# A Nanobody Against a GDSL Esterase/Lipase: Notes on the Interface

## Target, starting design and how it sits

The target is a GDSL esterase/lipase from Panicum; the sequence used may be one domain of it.

Target sequence: MAFAQYISNVTDGIVDGVRKLQDLGVGTVPVNLLPPLGCAPLNTRADNYARCEKDKITGVHNKHLTQKLRDDDSVLLLDLNAVFKGIVTPKTQKLFYHRHTPCCESIDENGFCGQVDGEGNLQYTLCDRPYTYFYWDSTNPTQAGWKAVMEQLEGPIREYLGI

The binder is a nanobody of 125 residues, numbered sequentially along its chain.

Starting design: DVQLVESGGGLVQPGGSLRLSCAASGRTISRHAMGWFRQAPGKEREFVVAITPGGRTQDAVSLEGRFTISRDNAKNTVYLQINSLRPEDTAVYYCASSVIVGGDYLDEEDRYLYWGQGTLVTVSS

Folding the sequences together gives this model.
Amino acid sequence: MAFAQYISNVTDGIVDGVRKLQDLGVGTVPVNLLPPLGCAPLNTRADNYARCEKDKITGVHNKHLTQKLRDDDSVLLLDLNAVFKGIVTPKTQKLFYHRHTPCCESIDENGFCGQVDGEGNLQYTLCDRPYTYFYWDSTNPTQAGWKAVMEQLEGPIREYLGI
Amino acid sequence: DVQLVESGGGLVQPGGSLRLSCAASGRTISRHAMGWFRQAPGKEREFVVAITPGGRTQDAVSLEGRFTISRDNAKNTVYLQINSLRPEDTAVYYCASSVIVGGDYLDEEDRYLYWGQGTLVTVSS
Repeated sequence: MAFAQYISNVTDGIVDGVRKLQDLGVGTVPVNLLPPLGCAPLNTRADNYARCEKDKITGVHNKHLTQKLRDDDSVLLLDLNAVFKGIVTPKTQKLFYHRHTPCCESIDENGFCGQVDGEGNLQYTLCDRPYTYFYWDSTNPTQAGWKAVMEQLEGPIREYLGI
Repeated sequence: DVQLVESGGGLVQPGGSLRLSCAASGRTISRHAMGWFRQAPGKEREFVVAITPGGRTQDAVSLEGRFTISRDNAKNTVYLQINSLRPEDTAVYYCASSVIVGGDYLDEEDRYLYWGQGTLVTVSS
């Protein structure tokens, strides 16, 4: 199966990038683990944004990447997967009213946020209150979404850095 | 090479206490979450307790606070204090080290990449 080889090639490319940054003198290189792609609106739109889809690709990717970088204390592996899951499928506190649906939604499932047709008509809709949405579009968090993610990572990052 | 070596296991009586040690080499434990897991005969390995670099702990609720994790960064060693030992605590105890930062799910095995060989604790009268 080419799936595992594709992931291996992608994660090798990331490791190569890390090594280049280290060669340039970067003392600590943060590396993001993939967020849960099964929760992204791109993948949940077909089911009317009901729930996160099962996502084998992300798990295999993050396992490969972790294995390849595990022995390098100058690499800071950031668990965006767990942080996104905690916000999108919370066990206790809900940080966002709209956790699965995007604020900016293309009319066509193959379209994109910001798309305009040849006559100048908008091919997307915008929500009224972006700060209540975790996702901005089919793949990206809103500004409030990113803020929430970074607020959860700040403490652990400070602990790692000793600041 | 990262190595985690558990010690301090043995035979103890019910109601007793035991302190396990996990000495690390090849990585600095002060920068990583460290955890203890256990596996009783015929059972799946289960989470016991973990500690973050900042000292925040998470323990298995079913163990009723009888298990306390601590660490000594100068010795690069993590400890498990087990109090009020019961026969059902009989298990092989494993130390584990995370290589991932962030998230609050310290009780999941897949967060831990490095594992010790384990130390046996037997509780019998």

Every structure and outcome described here comes from a structure prediction model; none has been measured in an assay.

The modelled nanobody sits on a surface that mixes charge and grease. A target loop supplies Arg70, Asp71 and Asp73, a strand supplies Leu76, Leu77 and Leu78, and helices supply Thr66, Ala82, Pro156, Glu159 and Tyr160. CDR3 does most of the work. Its Val101 lies against the target's Leu76, Leu78 and Pro156, and pairs backbone to backbone with Leu77 and Asp79. Ile100 nestles against Leu33, Thr66 and Asp79, while Arg111 forms a salt bridge with Asp79. Val99, Leu113 and Tyr114 gather around the target's Arg70, and Tyr105 rests on Lys91. From CDR1, Arg27 hydrogen-bonds to the backbone of Arg70, His32 hydrogen-bonds to Asp73, and Arg31 leans on Tyr160. Pro53 in CDR2 touches Glu159.

Each variant below is compared with the reference, the best design so far. At first, that is the starting design.

## G103D

Gly103 is in CDR3, where it only grazes the target's Ala82 and Val83. The change puts a negatively charged side chain there. The variant is a poorer predicted binder, and the reference stays. The model finds no reliable placement, so no new contacts can be read. A likely reason is size: glycine fits where any side chain would need extra room.

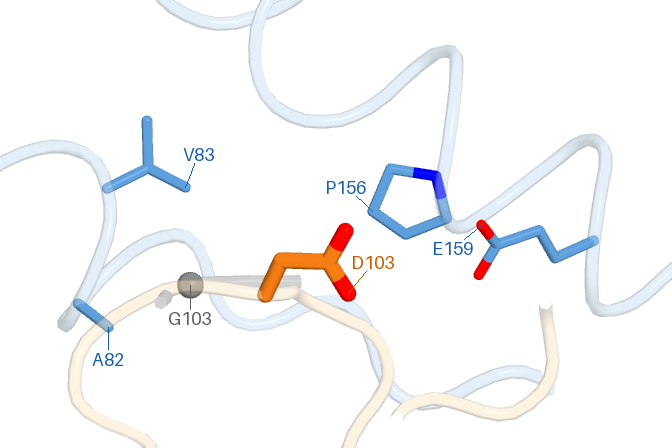
G103D beside the target's Ala82, Val83, Pro156 and Glu159, with the old side chain in gray, the new one in orange and target residues in blue. Dashes in these pictures mark polar contacts in a single prediction; the description keeps to bonds found in a majority of the models.

## T52H/G102F/L113E

Three changes come together. Thr52 in CDR2 lightly meets the target's Glu159; Gly102 in CDR3 skims Asp79, Leu153 and Pro156; and Leu113, also in CDR3, rests on Arg70. The modelled interaction gets weaker, and the reference is unchanged. With no trustworthy pose, the new residues' contacts are unknown. Phenylalanine is far bulkier than glycine and may crowd the interface, but the trio cannot be separated into individual effects.

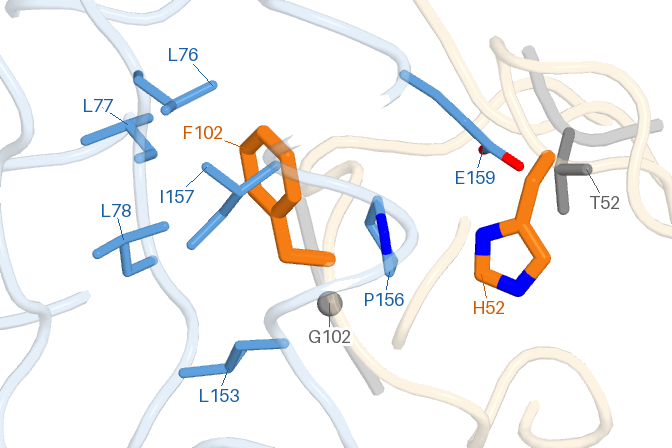
T52H and G102F near the target's Leu76, Leu77, Leu78, Leu153, Pro156, Ile157 and Glu159.

## P53Y

Pro53 in CDR2 sits against the target's Glu159. Here it alone becomes tyrosine, which is larger, aromatic and able to hydrogen-bond. The change is predicted to be harmful, so proline remains in the reference. The predicted complex is too uncertain to show what Tyr53 touches. Perhaps the larger ring does not fit where the compact proline did.

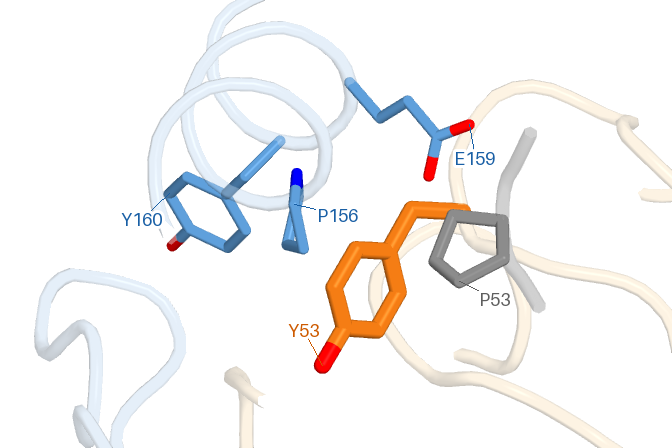
P53Y next to the target's Pro156, Glu159 and Tyr160.

## P53Q/G103I/Y114K

Pro53 again starts against the target's Glu159, and Gly103 lightly against Ala82 and Val83. Tyr114, in CDR3, lies on Arg70, hydrogen-bonds to its backbone and also hydrogen-bonds to Asp71. Glutamine, isoleucine and lysine replace them. This is a poorer predicted binder than the reference, which is kept. Again the model is not confident of the arrangement. Lysine could attract Asp71 but would also bring positive charge near Arg70; its own effect is hidden by the other two changes.

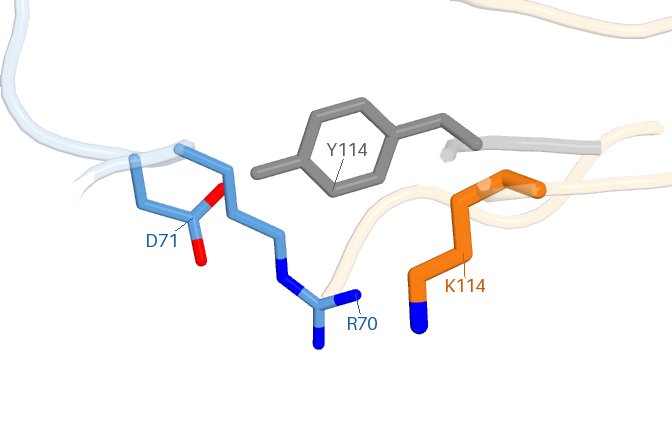
Y114K facing the target's Arg70 and Asp71.

## T28R/P53R/V99F

Thr28 in CDR1 brushes the target's Asp73, Pro53 contacts Glu159, and Val99 in CDR3 covers part of Arg70 and Leu77. The first two become arginine and the third phenylalanine. Together the changes are predicted to be harmful, and none is kept. No dependable contacts emerge. Both arginines would have acidic target residues nearby, so opposite charge alone does not appear to be enough; which change costs most is unknown.

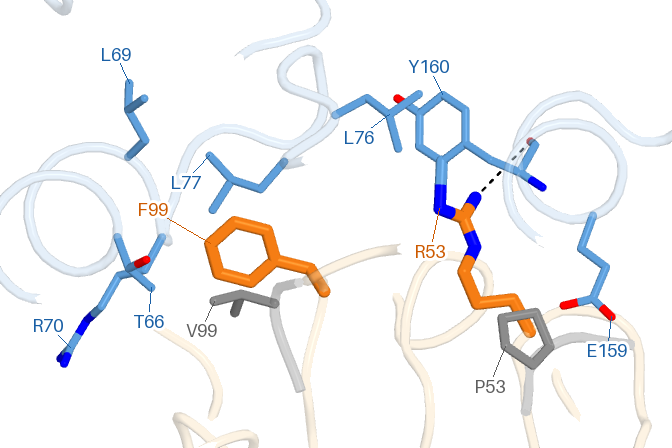
P53R and V99F near the target's Thr66, Leu69, Arg70, Leu76, Leu77, Glu159 and Tyr160.

## H32Y/R111Y/L113D

In the reference, His32 in CDR1 hydrogen-bonds to the target's Asp73, Arg111 in CDR3 holds Asp79 through a salt bridge, and Leu113 lies on Arg70. They become tyrosine, tyrosine and aspartate. The modelled interaction weakens, leaving the reference as it was. The new side chains have no reliable placement. Tyrosine cannot replace arginine's positive charge opposite Asp79, which may contribute, though the three effects remain entangled.

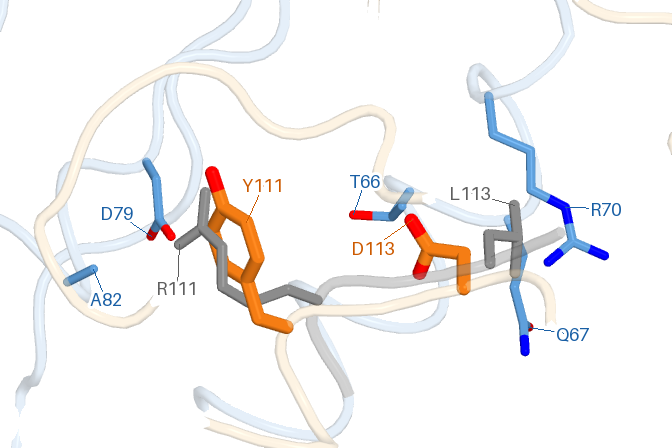
R111Y and L113D near the target's Thr66, Gln67, Arg70, Asp79 and Ala82.

## Y114R

This variant changes only Tyr114, which lies on the target's Arg70, hydrogen-bonds to its backbone and hydrogen-bonds to Asp71. The modelled interaction gets stronger, and Arg114 enters the reference. The new side chain forms a salt bridge with Asp71 while still lying against Arg70, despite their matching charges. Val101 also gains Ile157, whereas Arg27 and His32 lose their hydrogen bonds to Arg70 and Asp73, and Ile100 leaves Leu33. The charge pairing with Asp71 probably outweighs these losses.

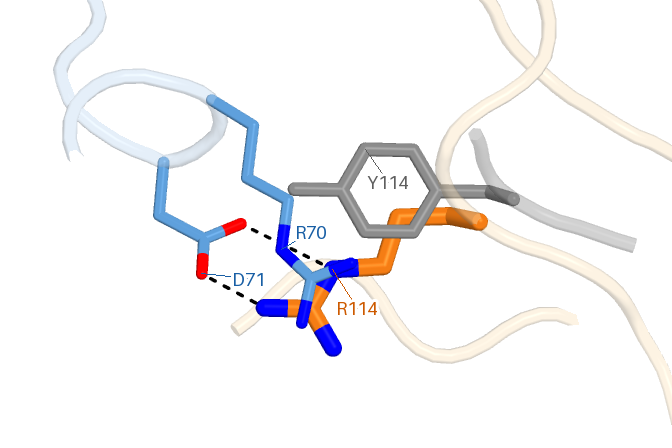
Y114R with the target's Arg70 and Asp71.

## I100F

Ile100, in CDR3, now touches the target's Thr66 and Asp79. It is replaced by phenylalanine, which is larger and aromatic. This is a better predicted binder, and Phe100 joins the reference. The ring lies against Leu33 and Thr66. Elsewhere, Glu108 of the binder gains a salt bridge with Lys91, while Val101 loses touch with Leu76. A plausible reason is that the larger hydrophobic side chain reaches greasy Leu33.

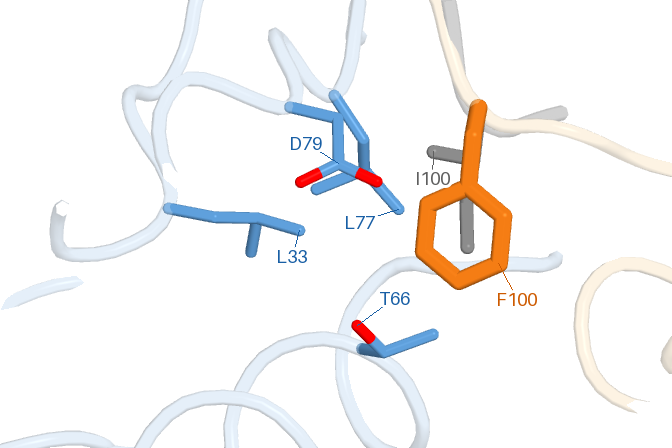
I100F among the target's Leu33, Thr66, Leu77 and Asp79.

## R31H

Arg31 in CDR1 rests on the target's Tyr160 and hydrogen-bonds to the backbone of Tyr160 and Asp73. Histidine is shorter and carries less positive charge. The change is predicted to be very harmful, and Arg31 stays. His31 keeps Tyr160, including the backbone hydrogen bond, but not Asp73. The binder's Arg56 also loses a salt bridge with Glu159, and Arg27 its contact with Asp71; Arg114 gains a hydrogen bond to the backbone of Arg70. The lost contacts may contribute, but they do not clearly account for so large a drop.

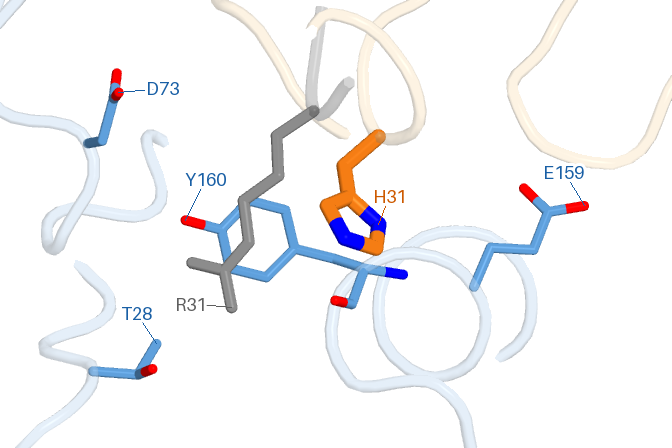
R31H near the target's Thr28, Asp73, Glu159 and Tyr160.

## Y105N

Tyr105, in CDR3, lies against the target's Ala82 in the current reference. Asparagine is smaller, polar and not aromatic. The variant is a better predicted binder, so Asn105 is adopted. It hardly meets Ala82. Val101 regains Leu76 but leaves Tyr160, Arg27 loses a hydrogen bond to the backbone of Asp71, and the salt bridge between Glu108 and Lys91 disappears. These contacts do not explain the gain; they show only that the tyrosine ring is not essential in the model.

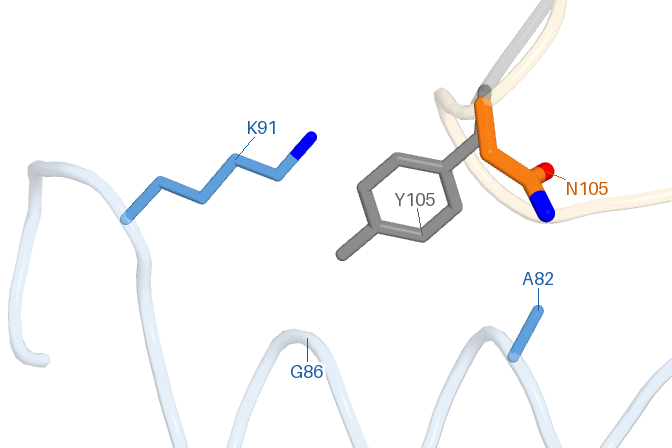
Y105N near the target's Ala82, Gly86 and Lys91.

## R31H with Asn105 in place

The same CDR1 change is now made in the new reference, where Arg31 lies on the target's Tyr160. Again the modelled interaction gets much weaker, and arginine is retained. His31 still rests on Tyr160. Arg27 exchanges its salt bridge with Asp71 for contact with Asp73, Arg56 loses its salt bridge with Glu159, and Val101 leaves Ile157. Weaker charge pairing around the site may play a part, though the direct contact at position 31 hardly changes.

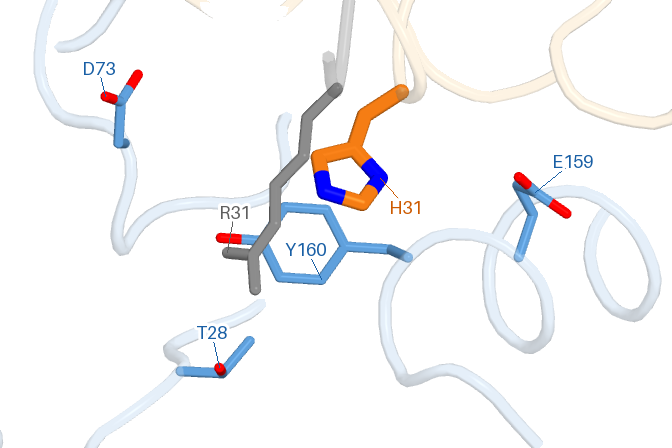
R31H in the Asn105 design, with the target's Thr28, Asp73, Glu159 and Tyr160.

## G102P

Gly102, in CDR3, lightly touches the target's Asp79, Val83, Leu153 and Pro156. Proline replaces this flexible residue with a rigid one. The result is a much poorer predicted binder, and Gly102 is kept. Pro102 itself gains a good deal: contact with Leu76, Leu78, Pro156 and Ile157, and a backbone pairing with Asp79. But the whole pose shifts. Phe100 leaves Leu33 and Thr66 for Glu159, and the binder's Asp104 comes near the target's Asp79, where like charges repel. Proline's rigidity may force this rearrangement.

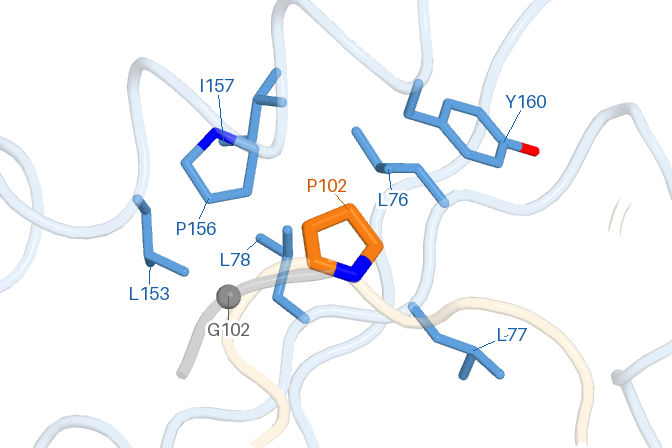
G102P near the target's Leu76, Leu77, Leu78, Leu153, Pro156, Ile157 and Tyr160.

## V101L

Val101, at the heart of CDR3, touches the target's Leu76, Leu78, Pro156 and Ile157 and pairs through its backbone with Leu77 and Asp79. Leucine is also hydrophobic, but longer. The change is predicted to be harmful, and valine stays. The backbone pairing survives, as do Leu76 and Leu78, but Tyr160 replaces Pro156 and Ile157 as a neighbor. Arg27 also gives up its salt bridge with Asp71. The larger side chain probably fits this pocket less well.

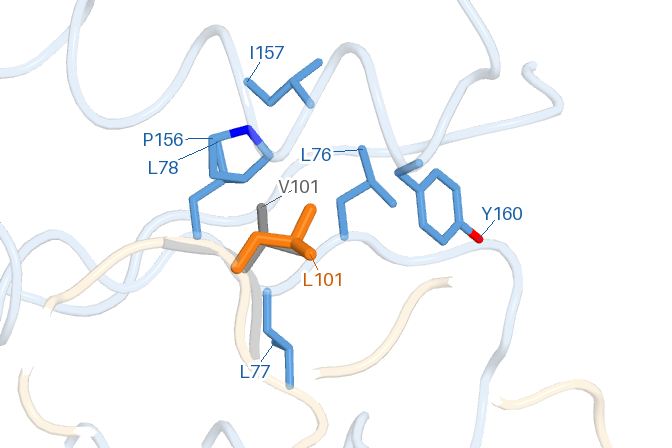
V101L beside the target's Leu76, Leu77, Leu78, Pro156, Ile157 and Tyr160.

## R31H/F100L/L113Q

Arg31 rests on the target's Tyr160, Phe100 on Leu33, Thr66 and Leu77, and Leu113 on Arg70. They become histidine, leucine and glutamine together. The trio is a better predicted binder and becomes the reference. His31 stays on Tyr160 and hydrogen-bonds to its backbone. Leu100 touches Leu33, Leu77 and Asp79. Gln113 meets Thr66 and Arg70, and its backbone hydrogen-bonds to Arg70. The backbone of Asp104 also hydrogen-bonds to Lys91. Polar glutamine may suit charged Arg70 better than leucine did, but the gain cannot be assigned to any one change.

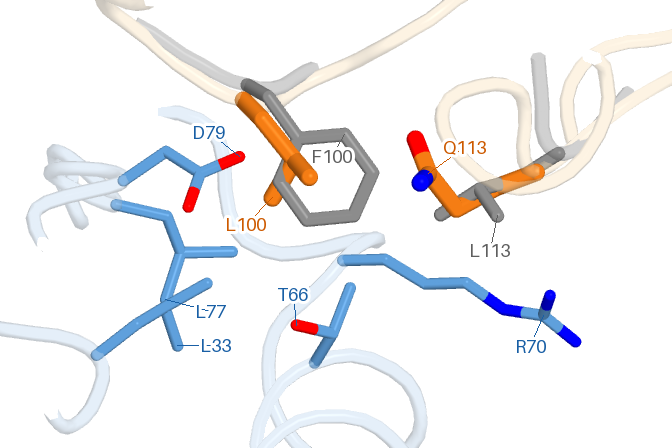
F100L and L113Q near the target's Leu33, Thr66, Arg70, Leu77 and Asp79.

## V101M

Val101 is still set against the target's Leu76, Leu78, Pro156 and Ile157, with its backbone paired to Leu77 and Asp79. Methionine is longer and more flexible. The change is predicted to be harmless, making essentially no difference, and the reference keeps valine. Met101 retains everything except Leu76, while His31 loses its hydrogen bond to the backbone of Tyr160. Methionine's flexibility may let it keep Pro156 and Ile157, with no net benefit.

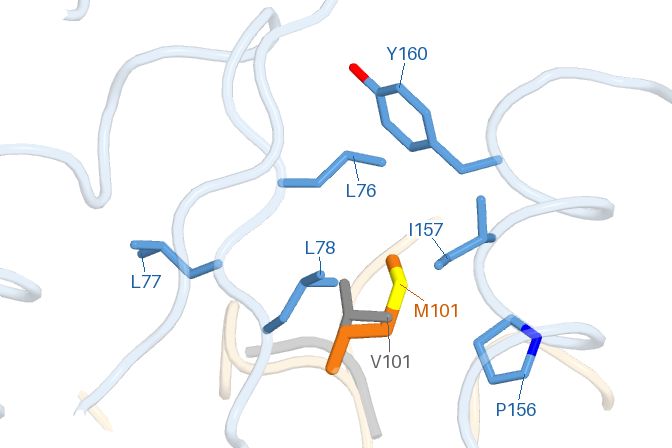
V101M beside the target's Leu76, Leu77, Leu78, Pro156, Ile157 and Tyr160.

## The best design

The best design overall is the R31H/F100L/L113Q variant. Relative to the start it carries R31H, I100L, Y105N, L113Q and Y114R, and it is a far better predicted binder, with a confidently modelled interface.

Final design: DVQLVESGGGLVQPGGSLRLSCAASGRTISHHAMGWFRQAPGKEREFVVAITPGGRTQDAVSLEGRFTISRDNAKNTVYLQINSLRPEDTAVYYCASSVLVGGDNLDEEDRYQRWGQGTLVTVSS

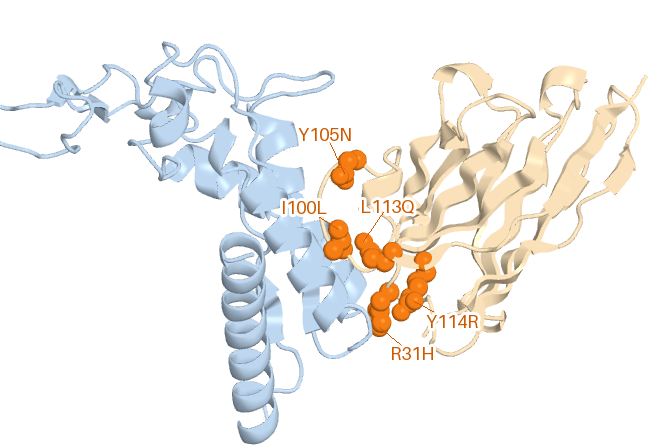
The whole final complex, with the target in pale blue, the binder in pale orange and the side chains that differ from the start as orange spheres.

## What this target wants from a binder

The predictions favor a compact hydrophobic core in CDR3, ringed by well-placed charge. At position 101, valine suits the target's Leu76, Leu78, Pro156 and Ile157; leucine is predicted to be worse and methionine no better. Position 100 calls for a hydrophobic side chain that reaches Leu33. Phenylalanine improves on isoleucine by itself, while leucine's success comes only alongside two other changes.

Around this core, arginine at 114 is favored for its salt bridge with Asp71. Lysine there was tried only within a losing trio, so it remains unresolved. Arg111 opposite Asp79 looks worth keeping, although its replacement was never tested alone. At 113, glutamine belongs to a winning trio and the acids to losing ones, which is suggestive but not proof. Asparagine is favored over tyrosine at 105, for reasons the contacts leave open.

The predictions advise against filling the glycines: proline at 102 and aspartate at 103 both do harm alone. They also favor leaving Pro53 in place, since tyrosine alone is worse and neither glutamine nor arginine appears in a successful combination. Position 31 needs most care. Histidine is strongly unfavorable alone in two backgrounds, yet forms part of the best design, so its value seems to depend on its neighbors.